Interviewer: How does a nanobody grip a largely helical surface where exposed hydrophobic side chains lie among acids and lysines? That is the problem posed by this site on a bacterial SUKH-4 immunity protein.

The target sequence is: MEIAKKTLQMVREHLPPSGTKIGEYVFLGSDDLWIGTVGSLRPFVTVAEDRWPMGDGFLLIVMTDGPVYIAELDSNDTVAKLDDYNTLDLRQDNLVAYCAADFPKFMEIMRLYTIALETNPNPDDVFDKKGYERLKKAETMLRQQIEKIDSRAVEDMNGFWSTIIEEFGSGMW

The starting nanobody is: QLQLVESGGGLVQAGGSMRLSCAASRNIEFAVLGWHRQAPGKQRELVAKIYGDRPDYADSVKGRFTISRDNTKNTVYLQMNSLKVEDTAVYYCAAADRDELRVYWGQGTQVTVSS

Predicted structure:
């Protein structure tokens, strides 16, 4: 609990405004952050959600020992309130994607992505050859920039950032 | 080269439905697929696009039109419901191929909505 409080404070210092989106995930507000564990031992803070009506979906979580992951829930995984916090104990196999080595690095990558979007404001340019070439060049540059921050973040071509980057280069934002 | 051939256009009364098809000459699984339209005297505009299973629509057609794909038939579809006179246009299929970085267009099919 005490170590999770330090992570909670660090997260609050980097958290974007409530309702900010990255891919399908919506960031929680500072007062809506909640804590869980992996294998009853490794605490985490949940910072964003892509939740479905049945209580399943996906979480963006920050581990107190550093890394940022995507966790997949099923309908049997429920959030319960315990000692003034919502809590959930996940299995290791709920962790389905590595996102970044820590939350400050996650947010640095997010800043780079935001700049790429601002620099390329028309996603429909994908159907113009010069526009498409420009989008693909921007995708390549963004991947290289992310790689310099955290090479593992873009190593899995089906991973969190690789998927977002591919959608960006395809005009899907 | 990728060839795209539209079909299914024609004359329909307002309030009616019509389905357009676009057959591709080869695999389109990794392409960004789109339907565009051009009304007389207007610029061509995007109607719908799809990448993977993720569709996106122009505001003017949202809720009335549905884009879909069948990768086993190399075909993309546009289901148009609740048609309006202002939907009258030549409709074009497009594919942006990620491997070649090329954009391919069909010849177009006329859709005419009468009041």
């Amino acid at each position: 609990m005490e170590i999770a409080k330090k992570t909670l404070q660090m997260v609050r210092e980097h958290l974007p405004p409530s309702g900010t989106k990255i891919g399908e995930y919506v960031f929680l507000g500072s007062d809506d952050l909640w804590i869980g564990t992996v294998g009853s031992l490794r605490p985490f803070v949940t910072v964003a959600e892509d939740r479905w009506p049945m209580g399943d979906g996906f979480l963006l979580i920050v581990m107190t020992d550093g890394p940022v992951y995507i966790a997949e829930l099923d309908s049997n995984d429920t959030v319960a309130k315990l000692d003034d916090y919502n809590t959930l104990d996940l299995r290791q196999d709920n962790l389905v994607a590595y996102c970044a080595a820590d939350f400050p690095k996650f947010m640095e990558i997010m800043r780079l992505y935001t700049i790429a979007l601002e620099t390329n404001p028309n996603p429909d340019d994908v159907f113009d050859k010069k526009g498409y070439e420009r989008l693909k060049k921007a995708e390549t540059m963004l991947r290289q920039q992310i790689e310099k921050i955290d090479s593992r973040a873009v190593e899995d071509m089906n991973g969190f950032w690789s998927t977002i980057i591919e959608e960006f280069g395809s005009g899907m934002w | 080269q990728l060839q795209l051939v539209e079909s299914g256009g024609g004359l329909v009364q307002a309030g009616g439905s019509m389905r357009l098809s676009c057959a591709a000459s080869r695999n389109i699984e990794f392409a960004v697929l789109g339907w565009h339209r051009q009304a007389p005297g207007k610029q061509r505009e995007l109607v719908a696009k799809i990448y993977g299973d993720r569709p996106d629509y122009a505001d003017s057609v949202k809720g009335r039109f549905t884009i879909s794909r069948d990768n086993t038939k190399n075909t993309v579809y546009l289901q148009m419901n609740s048609l309006k006179v202002e939907d009258t246009a030549v409709y074009y299929c497009a594919a942006a191929d990620r491997d070649e970085l090329r954009v391919y267009w069909g010849q177009g099919t006329q859709v005419t909505v009468s009041s």

Designer: It has to cover the greasy groups while giving nearby charges suitable partners or room for water. All the structures and binding outcomes here come from computation, and none from measurement. Numbering runs sequentially along each chain, without an antibody scheme.

Interviewer: What happens with tyrosine 51 to phenylalanine plus glycine 52 to arginine, in CDR2?

Designer: The mutant ranks higher and becomes the parent, the design that further mutations build on. Phe51 gives up a hydrogen bond to target Glu166 but still lies against Glu166, Ser170 and Met172. Arg52 adds a salt bridge to Glu166, where glycine had no lasting contact. The charge pair may outweigh the lost bond, but neither mutation is tested alone.

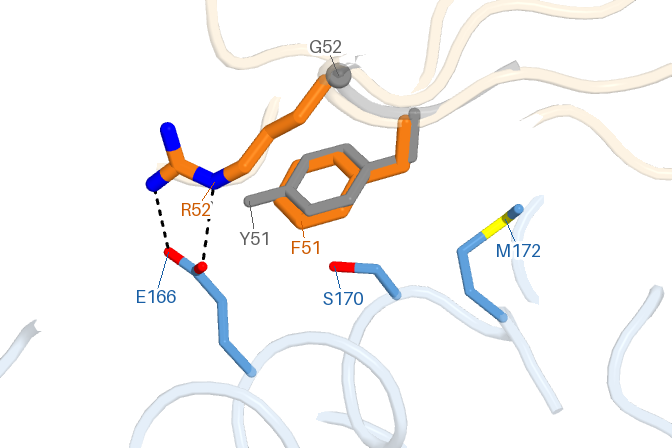
Tyrosine 51 to phenylalanine and glycine 52 to arginine, with old side chains gray, new ones orange, and target Glu166, Ser170 and Met172 blue. Each close-up shows one of several predicted models, with close polar atoms joined by dashes; the text follows the consensus of the predictions, so the two can differ.

Interviewer: And leucine 101 to valine, in CDR3?

Designer: It comes out far behind in the prediction. Leu101 rests on target Tyr132 and Lys136, whereas the mutant cannot be placed reliably. This parent may depend on leucine's reach, but there are no new contacts to check that against.

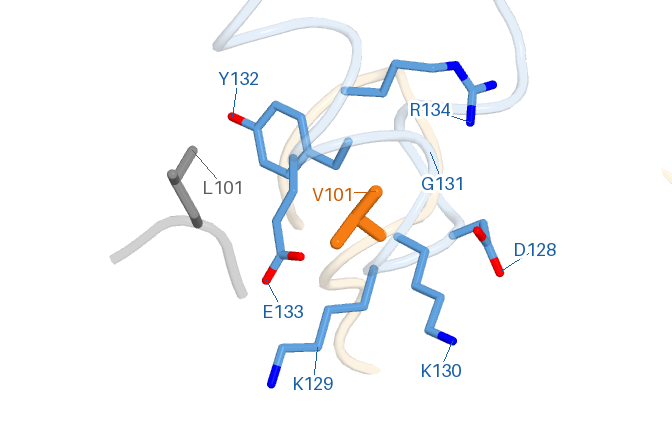
Leucine 101 to valine, laid onto the parent's pose near target Lys129, Tyr132 and Glu133.

Interviewer: What about glycine 34 to asparagine, in CDR1?

Designer: That is a much poorer predicted binder, with no dependable binding geometry. Gly34 only grazes target Phe127. A polar amide is probably hard to accommodate beside that ring, so glycine stays.

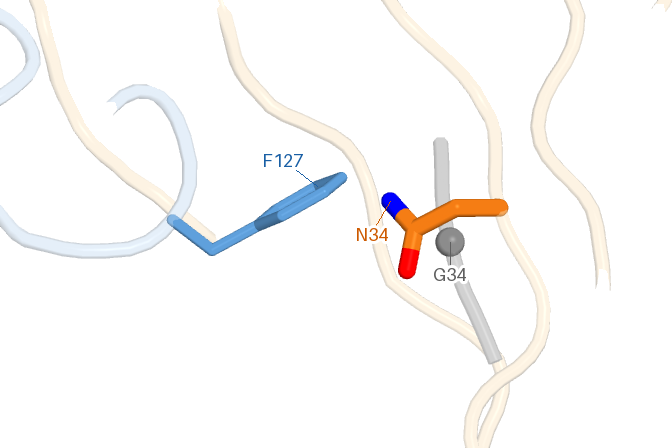
Glycine 34 to asparagine, beside target Phe127.

Interviewer: How does lysine 49 to tyrosine fare together with isoleucine 50 to aspartate?

Designer: This CDR2 mutant ranks far lower, and its placement is uncertain. In the parent, Lys49 forms a salt bridge with target Asp124, hydrogen-bonds to the backbone of Pro123 and Gly171, and leans on Phe127 and Met172. Tyrosine is unlikely to do all that. Binder Ile50 has no steady target contact, though a charge there could disturb the fold. Either mutation could be responsible.

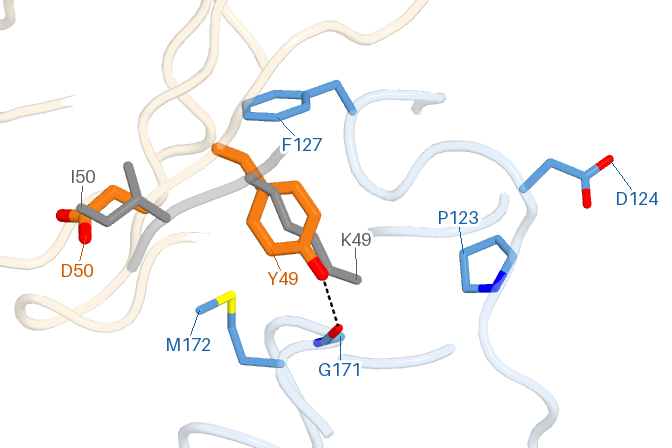
Lysine 49 to tyrosine and isoleucine 50 to aspartate, with target Asp124, Phe127 and Met172.

Interviewer: What does phenylalanine 51 to histidine do?

Designer: The modelled interaction gets weaker. His51 hydrogen-bonds to target Glu166 and Ser170 and keeps the packing against Ser170 and Met172, but loses that against Glu166. The new bonds may not repay the cost of stripping water from a more polar ring.

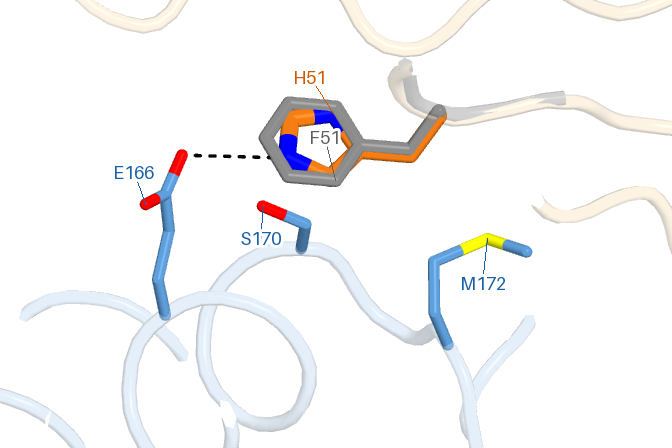
Phenylalanine 51 to histidine, among target Glu166, Ser170 and Met172.

Interviewer: And arginine 54 to histidine, also in CDR2?

Designer: It ranks about level, so the parent keeps arginine. A salt bridge to target Glu167 becomes a hydrogen bond, and contact with Met172 survives without the bond to its backbone. A full positive charge seems unnecessary here.

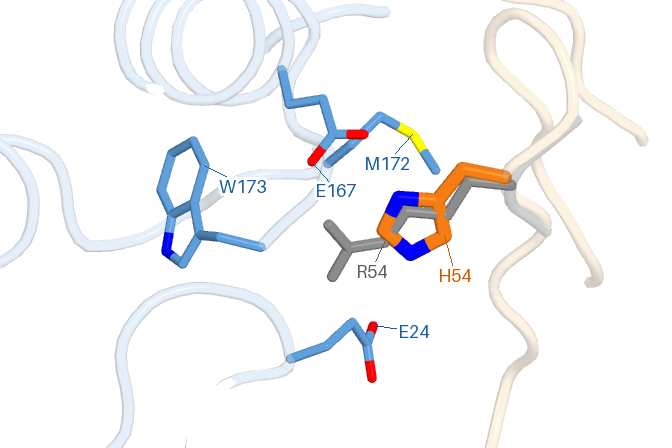
Arginine 54 to histidine, near target Glu167, Met172 and Trp173.

Interviewer: What comes of valine 32 to phenylalanine, in CDR1?

Designer: It is predicted to destabilize the complex greatly. Val32 fits against target Val126 and Ser170, and no trustworthy arrangement emerges for the mutant. I infer that the space is too tight for an aromatic ring.

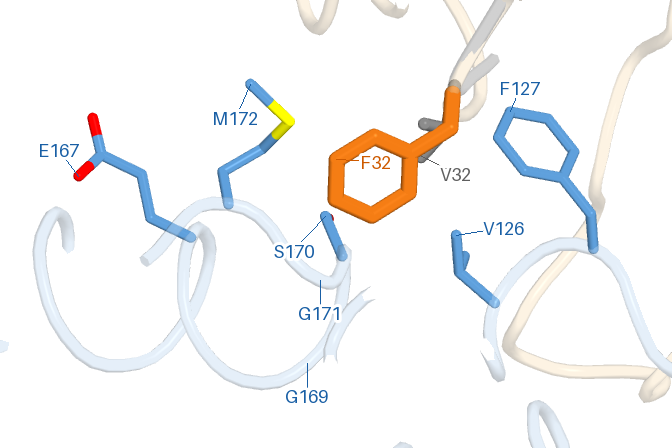
Valine 32 to phenylalanine, overlaid on the parent's pose with target Val126, Phe127 and Ser170.

Interviewer: How about arginine 102 to glutamate, in CDR3?

Designer: This mutant comes out ahead in the prediction and is the new parent. Arg102 merely brushes target Tyr132, while Glu102 lies along target Lys129 and forms a salt bridge with it. Binder Val103 also gains contact with Tyr132. Offering the lysine an opposite charge plausibly helps seat this end of the loop.

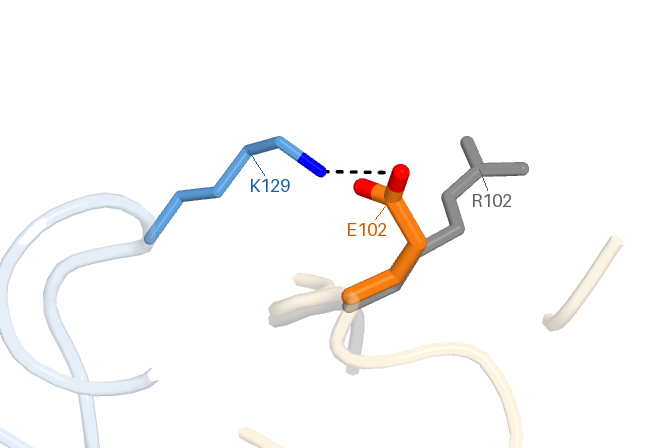
Arginine 102 to glutamate, beside target Lys129.

Interviewer: And aspartate 97 to asparagine, in the same loop?

Designer: It ranks far lower. Either residue only skims target Tyr132, so the local contacts don't explain it. Elsewhere, binder Lys49 and Leu46 lose target Asp124, binder Val32 loses target Val126, and binder His36 picks up target Asp125. The aspartate may hold CDR3 in a shape that positions the wider interface.

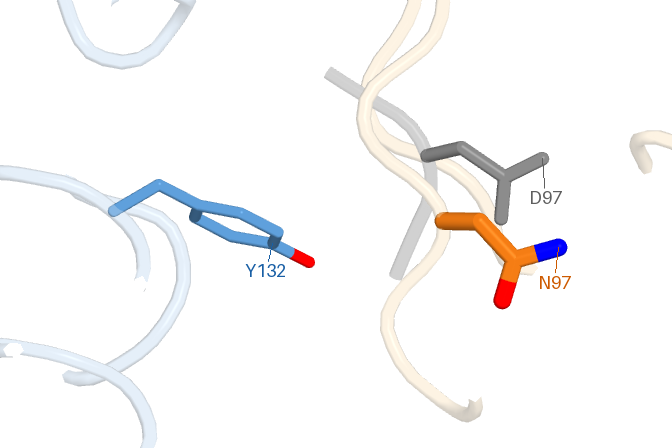
Aspartate 97 to asparagine, with target Tyr132.

Interviewer: Where does valine 103 to proline land?

Designer: Behind the parent in the prediction. Pro103 keeps valine's contacts with target Phe127 and Tyr132 and adds Asp128 and Lys129. However, binder Arg98 trades target Glu139 for Glu166, and its backbone bond to Tyr132 passes to binder Glu100. Proline's rigid backbone may rearrange CDR3 at a cost the added contacts cannot cover.

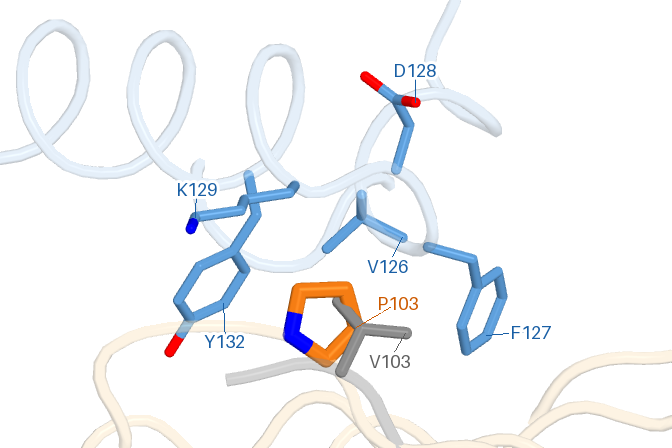
Valine 103 to proline, among target Phe127, Asp128, Lys129 and Tyr132.

Interviewer: What about arginine 98 to leucine?

Designer: The modelled interaction is essentially unchanged, and arginine stays. Leucine gives up a salt bridge to target Glu139 and a hydrogen bond to Ser170, while keeping the backbone bond to Tyr132. It also replaces a like-charge approach to target Lys136 with packing, so gains and losses may cancel.

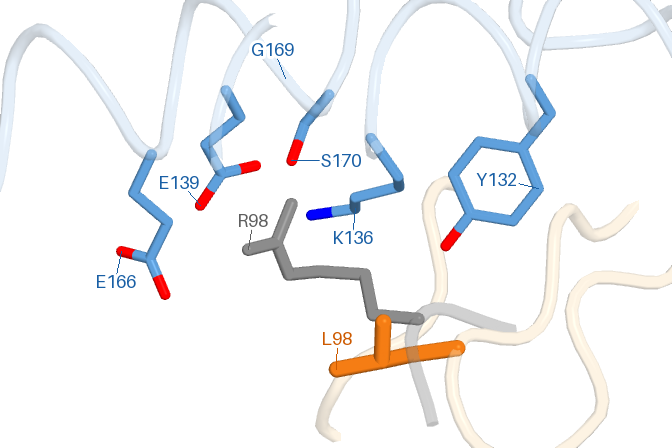
Arginine 98 to leucine, near target Tyr132, Lys136, Glu139 and Ser170.

Interviewer: What does leucine 101 to valine do in the present parent?

Designer: Here it gives a better predicted binder and is carried forward. Val101 retains leucine's backbone bond to target Lys129 and its packing against Tyr132 and Lys136, and adds Glu133. The only difference from the parent in which it ranks far lower is binder Glu102. Perhaps that residue's salt bridge secures the loop so that a compact side chain fits well.

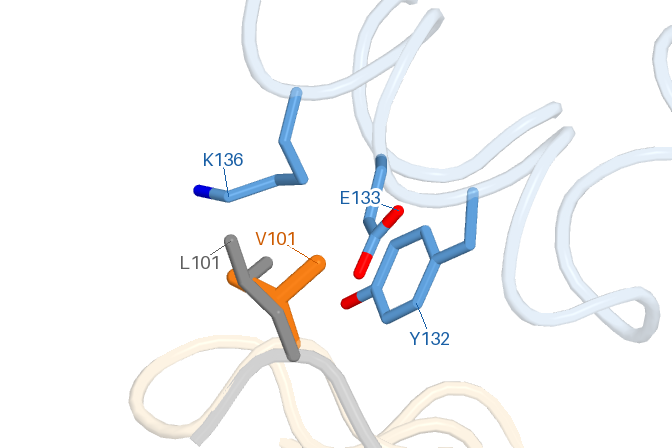
Leucine 101 to valine, with target Tyr132, Glu133 and Lys136.

Interviewer: And arginine 54 to threonine combined with arginine 98 to isoleucine?

Designer: The pair ranks lower. Thr54 loses the salt bridge to target Glu167 and hardly reaches it or Met172. Ile98 keeps the backbone bond to target Tyr132 but drops the links to Glu139, Glu166 and Ser170. Binder Val101 also loses its backbone bond to target Lys129. These losses may add up, though the blame cannot be divided between the mutations.

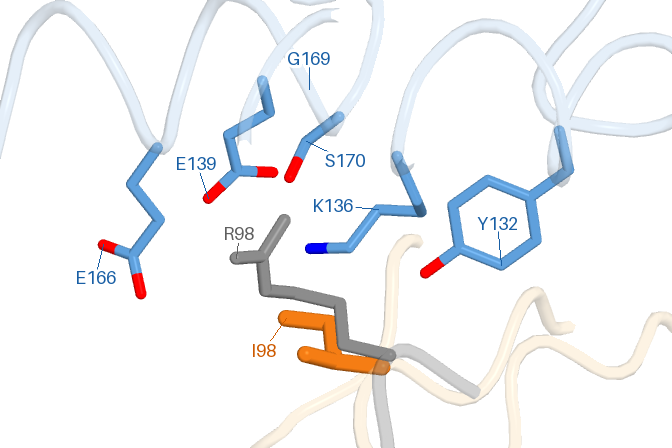
Arginine 98 to isoleucine, near target Tyr132, Glu139, Glu166 and Ser170.

Interviewer: How does aspartate 97 to glycine turn out?

Designer: The modelled interaction gets much weaker. The backbone bond to target Tyr132 remains, yet binder Val32 again loses target Val126, and binder Leu46 and Lys49 lose Asp124. Binder His36 and Leu46 now meet target Asp125. Such similar shifts with glycine and asparagine suggest that the carboxylate has a structural role.

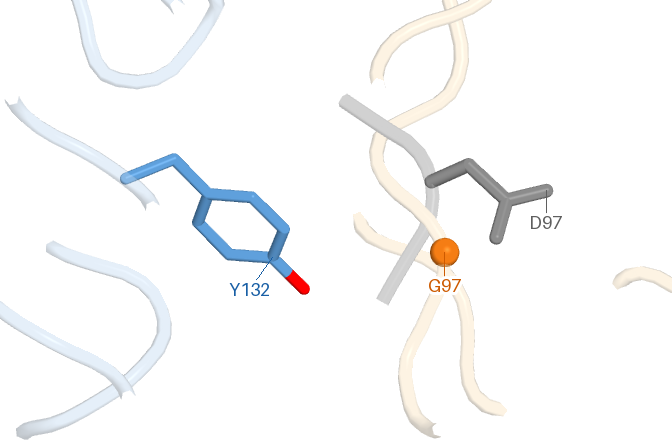
Aspartate 97 to glycine, beside target Tyr132.

Interviewer: What of glutamate 29 to isoleucine, in CDR1, with arginine 54 to threonine?

Designer: That mutant falls far behind in the prediction, with no credible docked structure. Glu29 has no consistent target contact, while Arg54 pairs with target Glu167 and rests on Met172. Threonine 54 appears in both this mutant and the earlier lower-ranked pair, which makes it suspect, but it is never isolated.

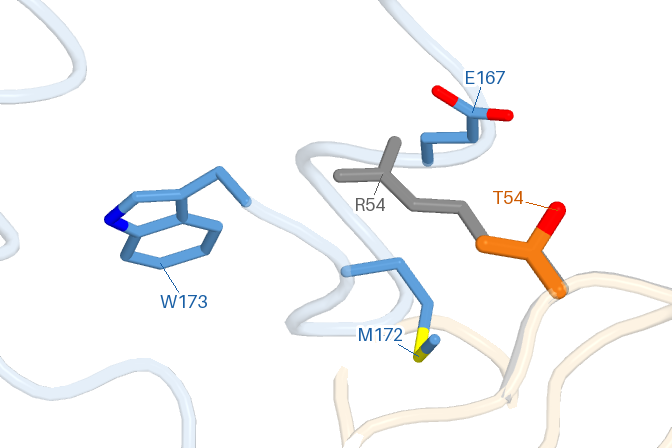
Arginine 54 to threonine, placed on the parent's pose with target Glu167, Met172 and Trp173.

Interviewer: And glycine 34 to proline?

Designer: It is predicted to destabilize the complex. Proline makes fuller contact with target Phe127 than glycine does, but binder Val32 loses target Val126, and binder Leu46 and Lys49 lose Asp124. Filling that space seems to push neighbouring contacts out of line.

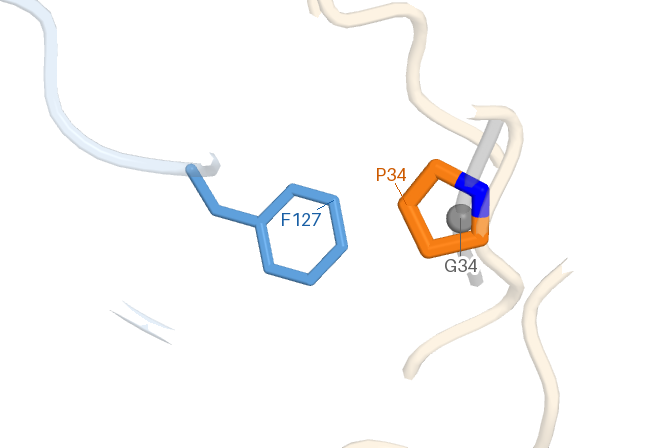
Glycine 34 to proline, next to target Phe127.

Interviewer: Which design ranks highest overall?

Designer: The one carrying Phe51, Arg52, Val101 and Glu102. It is a far better predicted binder than the start, and its interface is modelled with confidence.

Its sequence is: QLQLVESGGGLVQAGGSMRLSCAASRNIEFAVLGWHRQAPGKQRELVAKIFRDRPDYADSVKGRFTISRDNTKNTVYLQMNSLKVEDTAVYYCAAADRDEVEVYWGQGTQVTVSS

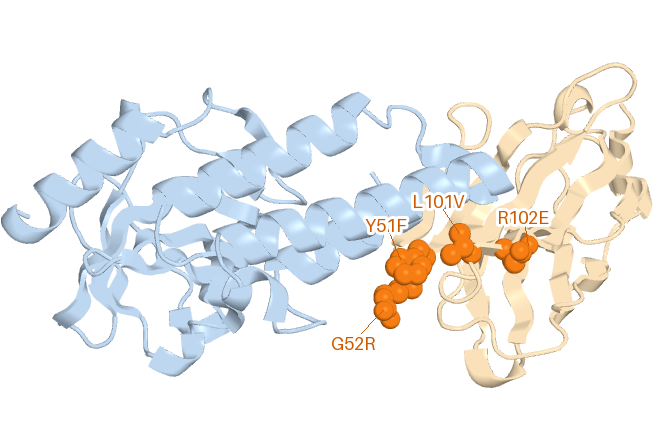
The whole final complex, with the target pale blue, the binder pale orange, and side chains that differ from the start as orange spheres.

Interviewer: So what does this target want from a binder?

Designer: The predictions favor compact side chains around target Val126, Phe127 and Tyr132. Binder Val32, Ala94, Ala96 and Val103 cover that patch, helped by framework His36 and Leu46, while Gly34 leaves room.

Around it they favor complementary charges: binder Lys49, Arg52 and Glu102 meet target Asp124, Glu166 and Lys129, respectively. On the binder, phenylalanine suits position 51 better than histidine, and valine is preferred at 101 only with Glu102 present. Position 54 tolerates histidine and position 98 leucine, while Asp97 is worth keeping despite its modest direct contact.

They disfavor bulk at 32, asparagine or proline at 34, proline at 103, and the paired mutations that remove Lys49 or Arg54. An added contact is not enough to raise a design's rank if the rest of the modelled interface suffers for it.